# Tuning a minibinder against a bacterial DNA-binding protein

Target, a bacterial DNA-binding protein: MSDSDDTVGQDFDEAVNMTAKQLSDWLETDESQSVGQDDGGESVGHRSGRHIVEILQKKKGERTDSDQEHMRKVVGYVHRHLAQRPDGDVTETRWRYSLMNWGHDPLKD

Starting minibinder: SSEVVEEVAEIVAEKNPDIKENQDDIEFLRNVLENYAEKKISDEEFSKKMKSFVEDAEEIVKYYKSKLQ

Computed backbone of the complex, before any changes:
């Protein structure tokens, strides 16, 4: 088994600090749906969040190749956006809301 | 200007396709480029942030700086 498979799973578990329930509840809020908006459709981040919930609800042995690919994208997204933390109180920022769609709440760390 | 920001954002998206399809990534990348042009972040901070978007950021950073002069 390649090192990249083990690394992706470990990095994903570290990057996603919200539970399936916390993320699922978050995705129903107006705030979650307000960020990353495109031309009237569901944002990439919101779709990502729904996929992350599905991954979190599976046993690790049930994760598909498609799940693994998405986990790689989640790790990349979280790492890129943690580097973009704005100054001051981040509680009600588009930065935090976008990260939460990808399963990471920076206020939990 | 917004034209240089857009040009550099497209170069980054070509180097990292995950960014190209993600409006959140595009928005944050534009903010980083604008903040640097407005002198709101240091050279060191700018380079660090650009490396988060693309592994080989040095060439892009040099290009952007040349366009701001």
């Amino acid at each position: 088994m390649s090192d990249s498979d083990d690394t992706v799973g470990q990095d994903f578990d570290e990057a996603v600090n919200m539970t399936a329930k916390q993320l699922s509840d978050w995705l129903e809020t107006d705030e979650s749906q307000s960020v990353g908006q495109d031309d009237g459709g569901e944002s990439v981040g919101h779709r990502s969040g729904r996929h992350i919930v599905e991954i979190l609800q599976k046993k690790k042995g049930e994760r598909t190749d498609s799940d693994q690919e998405h986990m790689r994208k989640v790790v990349g997204y979280v790492h890129r956006h943690l580097a973009q933390r704005p100054d001051g109180d981040v509680t009600e920022t588009r930065w935090r809301y976008s990260l939460m769609n990808w399963g990471h709440d920076p206020l939990k760390d | 200007s917004s034209e240089v920001v857009e040009e550099v954002a497209e170069i980054v998206a070509e180097k990292n396709p995950d960014i190209k399809e993600n409006q959140d990534d595009i928005e944050f990348l534009r903010n980083v480029l604008e903040n640097y042009a407005e002198k709101k972040i240091s050279d060191e901070e700018f380079s660090k942030k650009m490396k988060s978007f693309v592994e080989d950021a040095e060439e892009i950073v040099k290009y952007y700086k040349s366009k701001l002069q």

All structures here are predictions, and every change in binding is computed from them rather than measured.

## Helix 3 and its neighbours at the target's Tyr77 and His81

The first mutant changes the binder's aspartate 24 to histidine and lysine 49 to arginine, and is expected to reduce affinity sharply. Asp24, on helix 3, lies against the target's Tyr77 and hydrogen-bonds to it. Lys49, on helix 4, bonds to the backbone of target Ala83 and rests on Gln84. The mutant has no reliable bound position, so its contacts are unknown, but a bulkier ring may fit poorly at position 24.

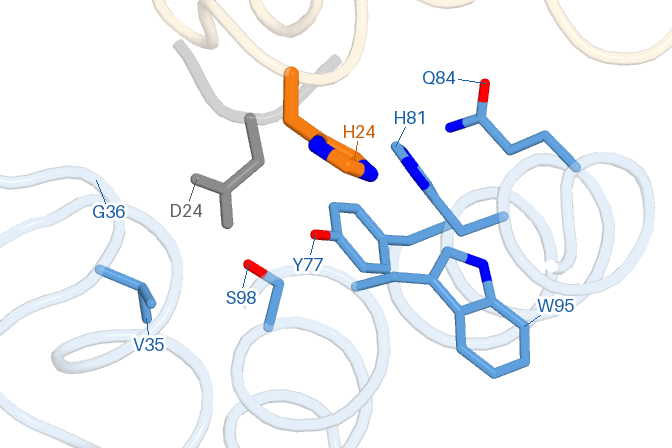
Aspartate 24 to histidine near target Tyr77, with the old side chain gray, the new one orange and target residues blue. Each close-up shows one of several predicted models, with close polar atoms joined by dashes; a bond that most other predictions lack is treated as absent in the text.

Changing aspartate 25 to methionine, glutamate 27 to asparagine and phenylalanine 28 to asparagine is strongly disfavored by the calculation. Asp25 forms a salt bridge with target Arg80 and a hydrogen bond with His81, while Phe28 sits against the target's His81, Gln84 and Trp95. Glu27 only grazes target Arg94. No convincing complex emerges, plausibly because a charge pair and a broad nonpolar surface disappear together.

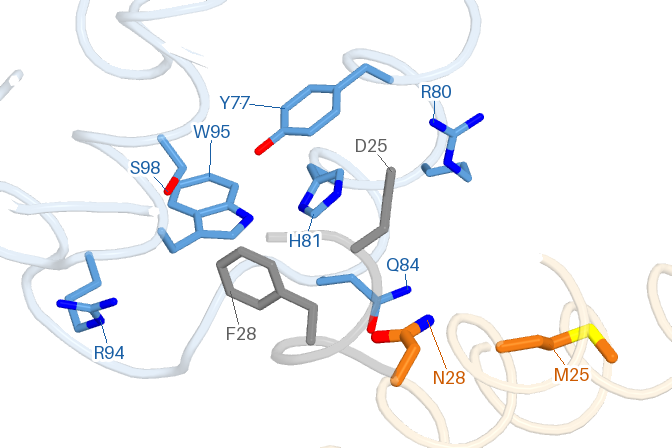
Phenylalanine 28 to asparagine and aspartate 25 to methionine, overlaid on the earlier pose near target Arg80, His81 and Trp95.

Next come aspartate 18 to phenylalanine, phenylalanine 28 to threonine and lysine 49 to arginine. The predicted effect is strongly negative, with no dependable placement. Phenylalanine cannot replace the salt bridge from Asp18, on helix 2, to target Arg72, and threonine offers far less packing surface than Phe28. Either loss could matter.

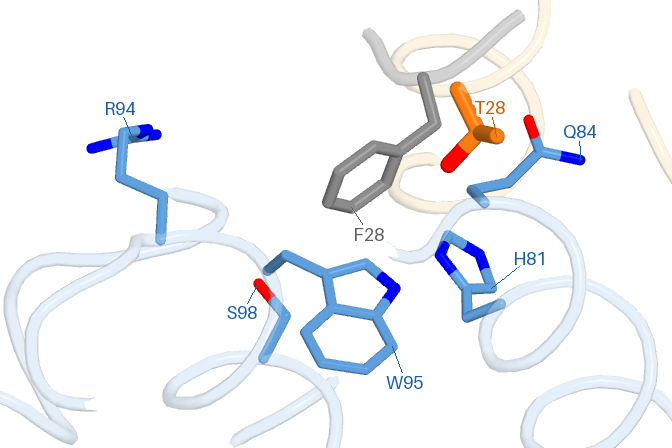
Phenylalanine 28 to threonine, overlaid on the earlier pose near target His81, Gln84 and Trp95.

A large drop in affinity is expected from aspartate 18 to glutamine, asparagine 22 to valine and aspartate 25 to glutamate. These edits neutralize the partner of target Arg72, put a branched side chain in the loop against target Tyr77, and lengthen the acid facing target Arg80. Reach may matter as well as charge, though the binding geometry is too uncertain to tell.

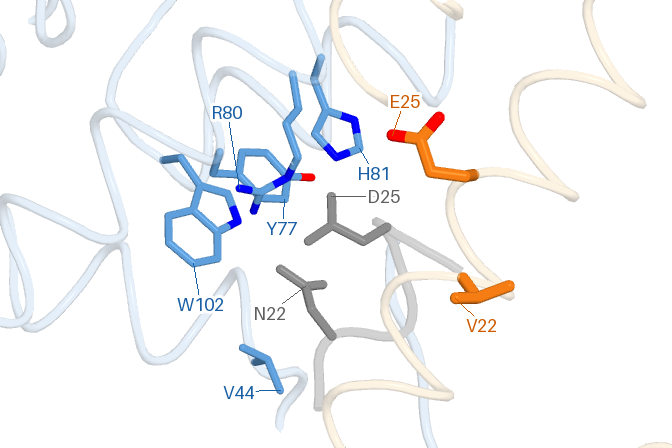
Aspartate 25 to glutamate and asparagine 22 to valine, overlaid on the earlier pose near target Tyr77 and Arg80.

## Helix 4 and the surface around the target's Gln84

The calculation disfavors glutamate 21 to aspartate combined with phenylalanine 53 to isoleucine. In the starting design, still the current lead, Glu21 merely brushes target Val44, whereas Phe53 on helix 4 covers the target's Arg80 and Gln84. Isoleucine may be a poor substitute for that flat ring, but the mutant cannot be placed reliably and either edit could contribute.

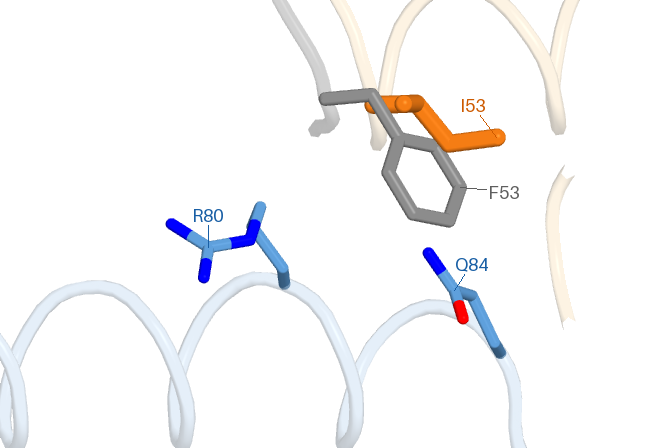
Phenylalanine 53 to isoleucine beside target Arg80 and Gln84.

Isoleucine 19 to valine with lysine 49 to arginine is expected to enhance affinity, and this mutant becomes the current lead. Val19, on helix 2, keeps the packing against target Arg80. Arg49 still rests on target Gln84, but the bond to target Ala83 gives way to backbone hydrogen bonds with Gln84 and Arg85. Arginine's longer reach and extra donors may suit this stretch of backbone, although neither edit is tested alone.

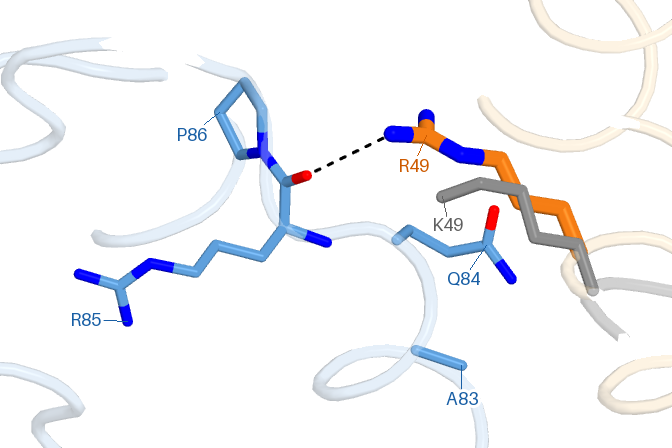
Lysine 49 to arginine beside target Ala83, Gln84 and Arg85.

On that new lead, arginine 49 to leucine and serine 52 to aspartate have a strongly negative predicted effect. Ser52 normally touches target Arg80 and hydrogen-bonds to Gln84, but neither new residue holds a lasting contact. The binder shifts: Phe28 and Asn31 gain contacts with target Gln84, while helix 2 loses its hold on target Arg72, Lys73 and Arg80. Perhaps position 52 is too confined for a carboxylate.

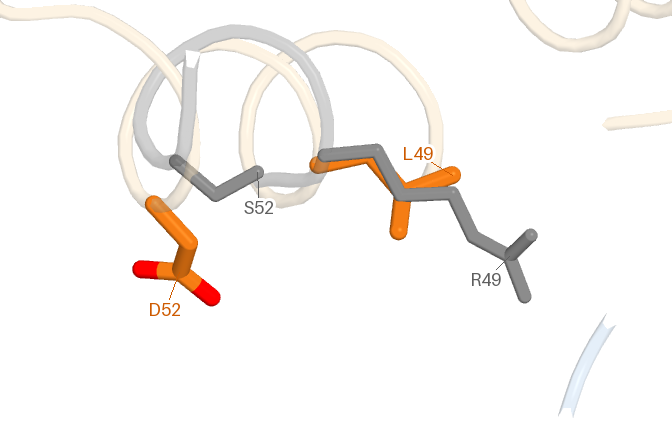
Arginine 49 to leucine and serine 52 to aspartate, with the old binder overlaid on the new pose and no target residues drawn.

Glutamine 23 to asparagine, phenylalanine 28 to leucine and arginine 49 to glutamate are together heavily disfavored by the calculation. No clear docking remains. Gln23 hardly reaches target Asp38, so the other edits seem likelier causes: leucine reshapes the surface facing target His81 and Trp95, and a glutamate side chain cannot donate arginine's hydrogen bonds.

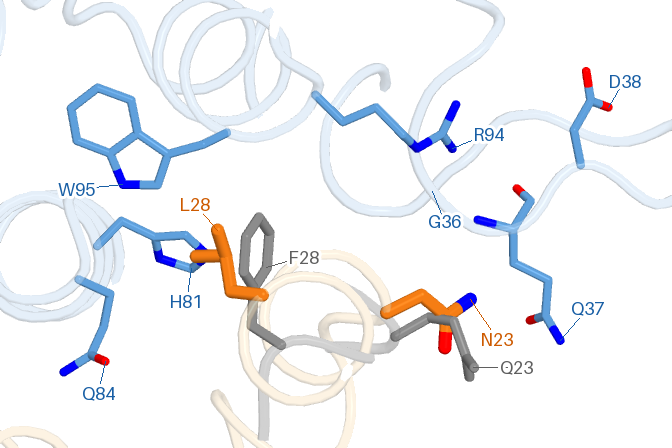
Phenylalanine 28 to leucine and glutamine 23 to asparagine near target Asp38, His81 and Trp95.

## Around helix 2, facing the target's Lys73, Tyr77 and Arg80

On its own, glutamate 21 to aspartate is expected to reduce affinity. In the current lead, Glu21 forms a salt bridge with target Lys73, whereas Asp21 only skims target Val44. The charge is unchanged, so the likely problem is that aspartate is one methylene too short.

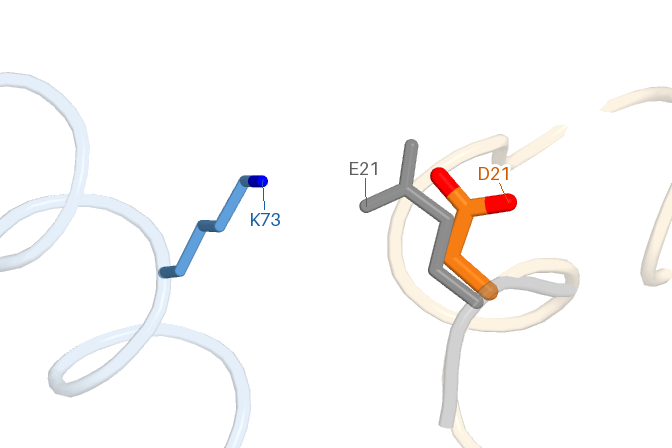
Glutamate 21 to aspartate beside target Lys73.

For glutamate 21 to tyrosine, aspartate 25 to leucine and phenylalanine 53 to glutamine, the predicted effect is very negative. The acids paired with target Lys73 and Arg80 both go, as does the ring against target Gln84. The mutant finds no trustworthy pose, consistent with this basic surface needing acidic partners.

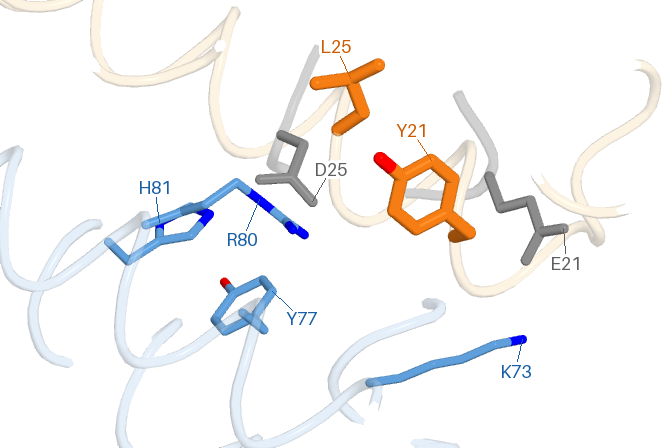
Glutamate 21 to tyrosine and aspartate 25 to leucine near target Lys73, Arg80 and His81.

Affinity is expected to fall steeply with asparagine 22 to glutamine, aspartate 24 to threonine and phenylalanine 53 to leucine. In the current lead, Asn22 and Asp24 both lean on target Tyr77, and Asp24 hydrogen-bonds to it and to the backbone of target Gly36. The new contacts are unresolved, but extra length or branching may disturb this fit, on top of losing the Phe53 ring.

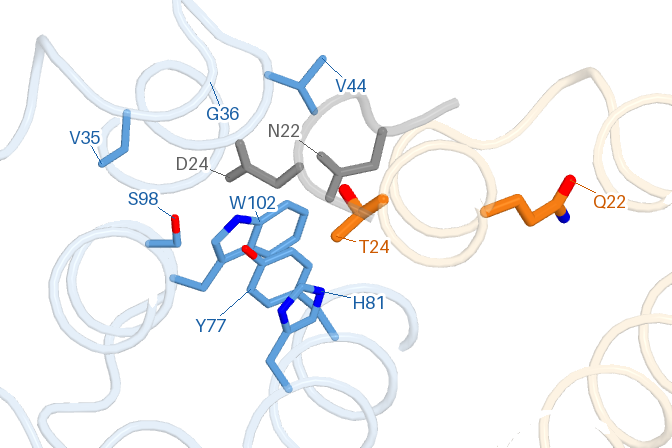
Aspartate 24 to threonine and asparagine 22 to glutamine, overlaid on the earlier pose near target Gly36 and Tyr77.

Another mutant combines valine 19 to glutamate, aspartate 24 to alanine and arginine 49 to serine. The calculation strongly disfavors it and gives no settled arrangement. A nonpolar contact with target Arg80 becomes charged, and the shortened side chains probably cannot keep their bonds to target Gly36, Tyr77 and Arg85.

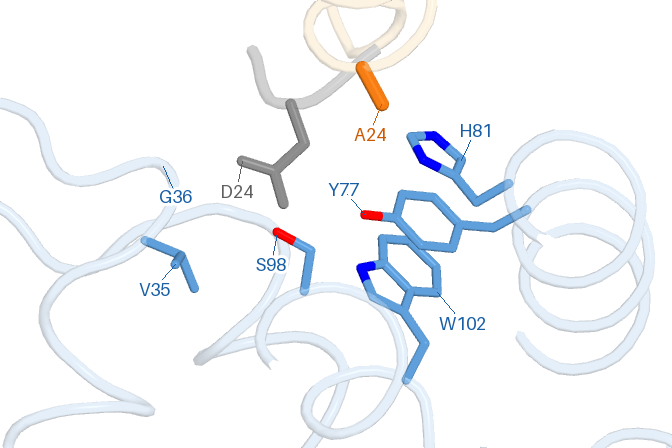
Aspartate 24 to alanine, overlaid on the earlier pose near target Gly36 and Tyr77.

Asparagine 16 to tryptophan has a negative predicted effect. Asn16 sits in a loop at the fringe of target Arg80, and tryptophan finds no stable partner there. Phe28 and Arg49 gain contacts with target Gln84 but lose those with target Trp95 and Arg85, respectively, and Val19 leaves target Arg80. The large ring seems to unsettle the interface indirectly.

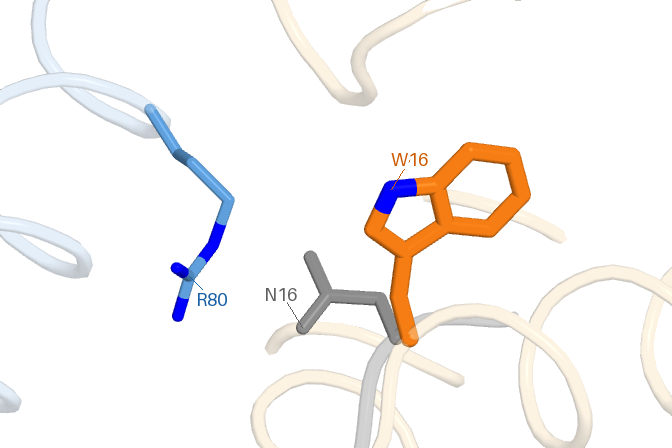
Asparagine 16 to tryptophan near target Arg80.

## Helix 4 across the target's Arg80, Ala83 and Gln84

Glutamate 27 to serine, serine 52 to methionine and phenylalanine 53 to isoleucine are expected to reduce affinity greatly. In the current lead, Glu27 makes a salt bridge with target Arg94, which serine cannot form. Methionine may also crowd the target's Arg80 and Gln84 just as the neighbouring ring is removed, though no reliable structure confirms this.

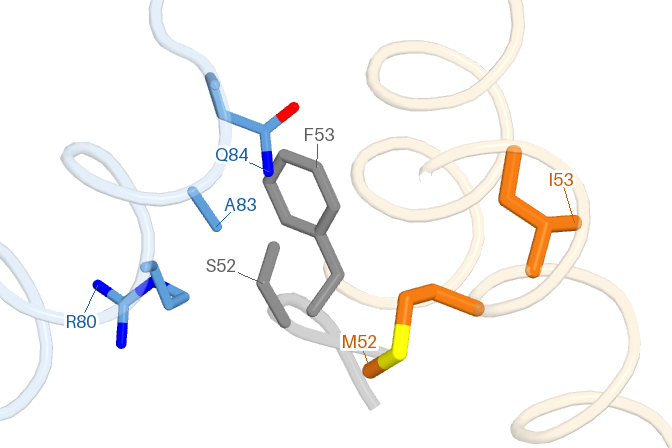
Serine 52 to methionine and phenylalanine 53 to isoleucine, overlaid on the earlier pose near target Arg80 and Gln84.

Arginine 49 to methionine with serine 52 to alanine is favored by the calculation, and both edits pass into the current lead. Met49 lies against the target's Ala83 and Gln84, and Ala52 stays against target Arg80. Both positions give up their hydrogen bonds to the target. Asp24 also loses its bond to target Tyr77, and Phe53 its contact with target Gln84. Snug nonpolar packing may compensate, but the contacts do not fully explain the gain.

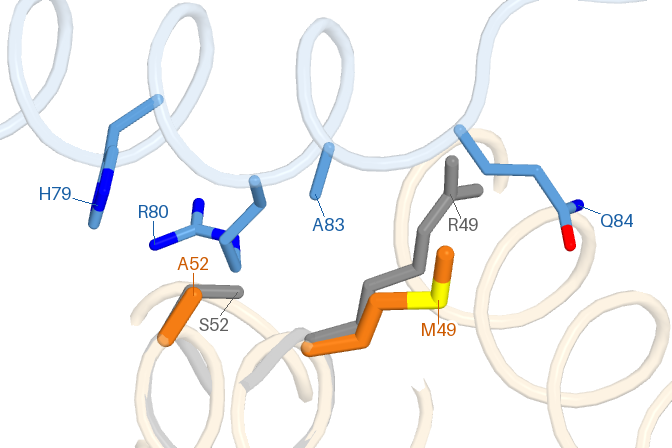
Arginine 49 to methionine and serine 52 to alanine near target Arg80, Ala83 and Gln84, with the old binder overlaid on the new pose.

Next are alanine 13 to methionine, glutamine 23 to proline and methionine 49 to arginine. The predicted effect is positive, so all three are carried forward. Position 13, on helix 1, has no persistent target contact before or after. Pro23 gains packing against target Val44 and sits at the start of helix 3, where proline is generally well tolerated. Arg49 recovers its backbone bonds with target Gln84 and Arg85, and the Asp24 and Phe53 contacts just lost return. The credit cannot be divided among the edits.

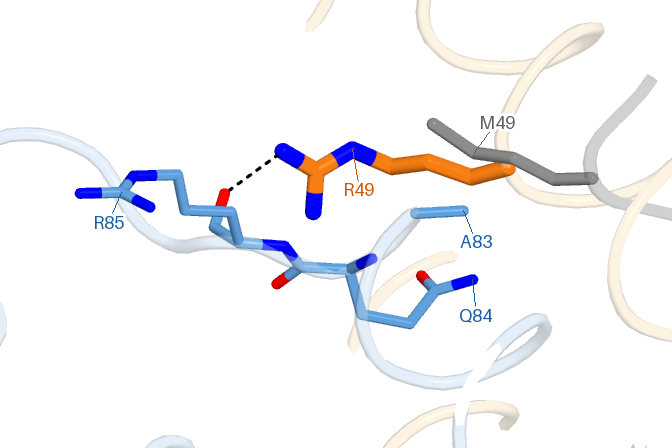
Methionine 49 to arginine beside target Ala83, Gln84 and Arg85.

## Helix 3 from the target's Val44 to Trp95

Proline 23 to valine with glutamate 27 to methionine is strongly disfavored by the calculation. The pair replaces the ring against target Val44 and the acid paired with target Arg94, leaving the binder's position uncertain. One possibility is that proline's rigidity helps set up the start of helix 3 in a way valine cannot.

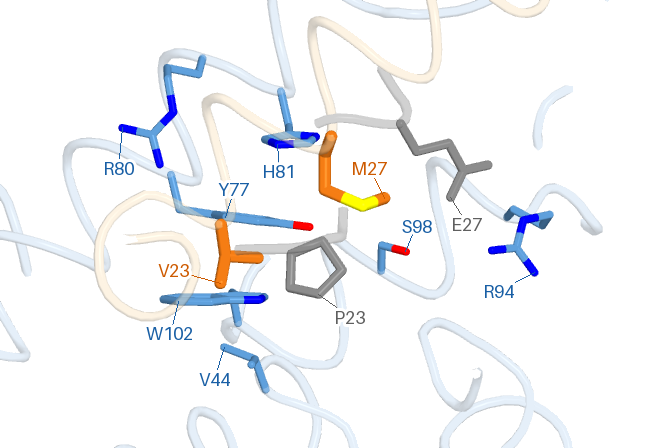
Glutamate 27 to methionine and proline 23 to valine, overlaid on the earlier pose near target Val44 and Arg94.

Phenylalanine 28 to methionine, made alone, is expected to enhance affinity and joins the current lead. Met28 keeps the contact with target His81 and trades Trp95 for Gln84, while Asp25 gains packing against target Arg80. A flexible, unbranched side chain probably settles better here. The gain comes despite losing the Asp24 hydrogen bond to target Tyr77 and the Glu27 salt bridge to target Arg94, suggesting that neither is essential.

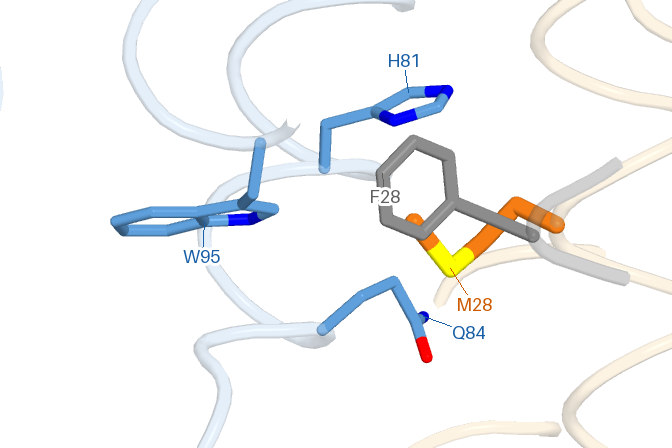
Phenylalanine 28 to methionine among target His81, Gln84 and Trp95.

With aspartate 24 to isoleucine and methionine 28 to leucine, the predicted effect is strongly negative. Branched hydrophobic residues replace both the small acid against target Tyr77 and the flexible chain against target His81 and Gln84. A shape mismatch is plausible at either site, but there is no credible bound structure to distinguish them.

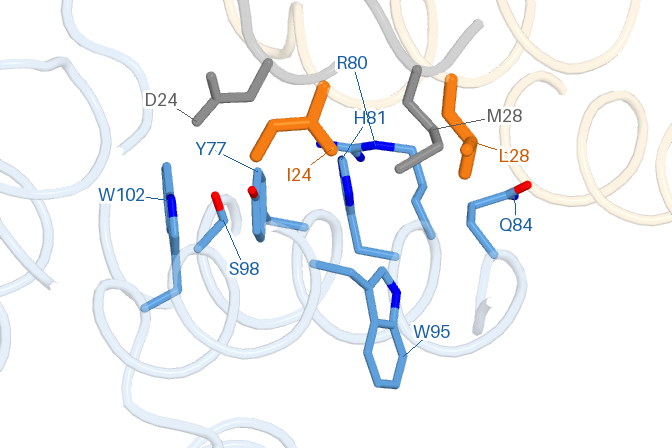
Aspartate 24 to isoleucine and methionine 28 to leucine, overlaid on the earlier pose near target Tyr77, His81 and Gln84.

## The whole interface

The best design carries Met13, Val19, Pro23, Met28, Arg49 and Ala52, and the calculation favors it over the start by a wide margin.

Its sequence: SSEVVEEVAEIVMEKNPDVKENPDDIEMLRNVLENYAEKKISDEEFSKRMKAFVEDAEEIVKYYKSKLQ

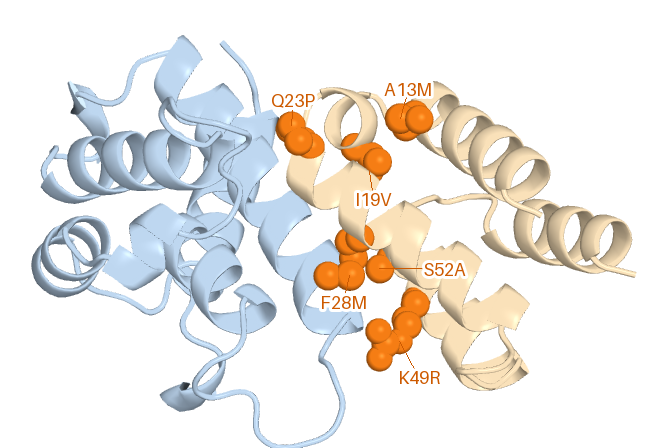
The final complex, with the target pale blue, the binder pale orange and side chains that differ from the start as orange spheres.

The predictions favor a binder that meets the target's basic residues with acids: Asp18 for Arg72, Glu21 for Lys73, and Asp25 for Arg80, with a further hydrogen bond to target His81. Length counts at position 21, where glutamate does better than aspartate.

Around those charges, they favor close packing. The binder's Asn22 and Asp24 lie on target Tyr77, Pro23 meets target Val44, and Val19, Ala52 and Phe53 gather around target Arg80. Position 28 does best with flexible methionine against target His81 and Gln84. Position 49 suits a long side chain, with arginine able to bond to the target backbone at Gln84 and Arg85.

The predictions disfavor tryptophan at binder position 16. They also disfavor mutants that replace Asp24, Asp25 or Phe53, put leucine or a small polar residue at 28, or enlarge residue 52, although those warnings all come from combined edits and are less certain for any one position.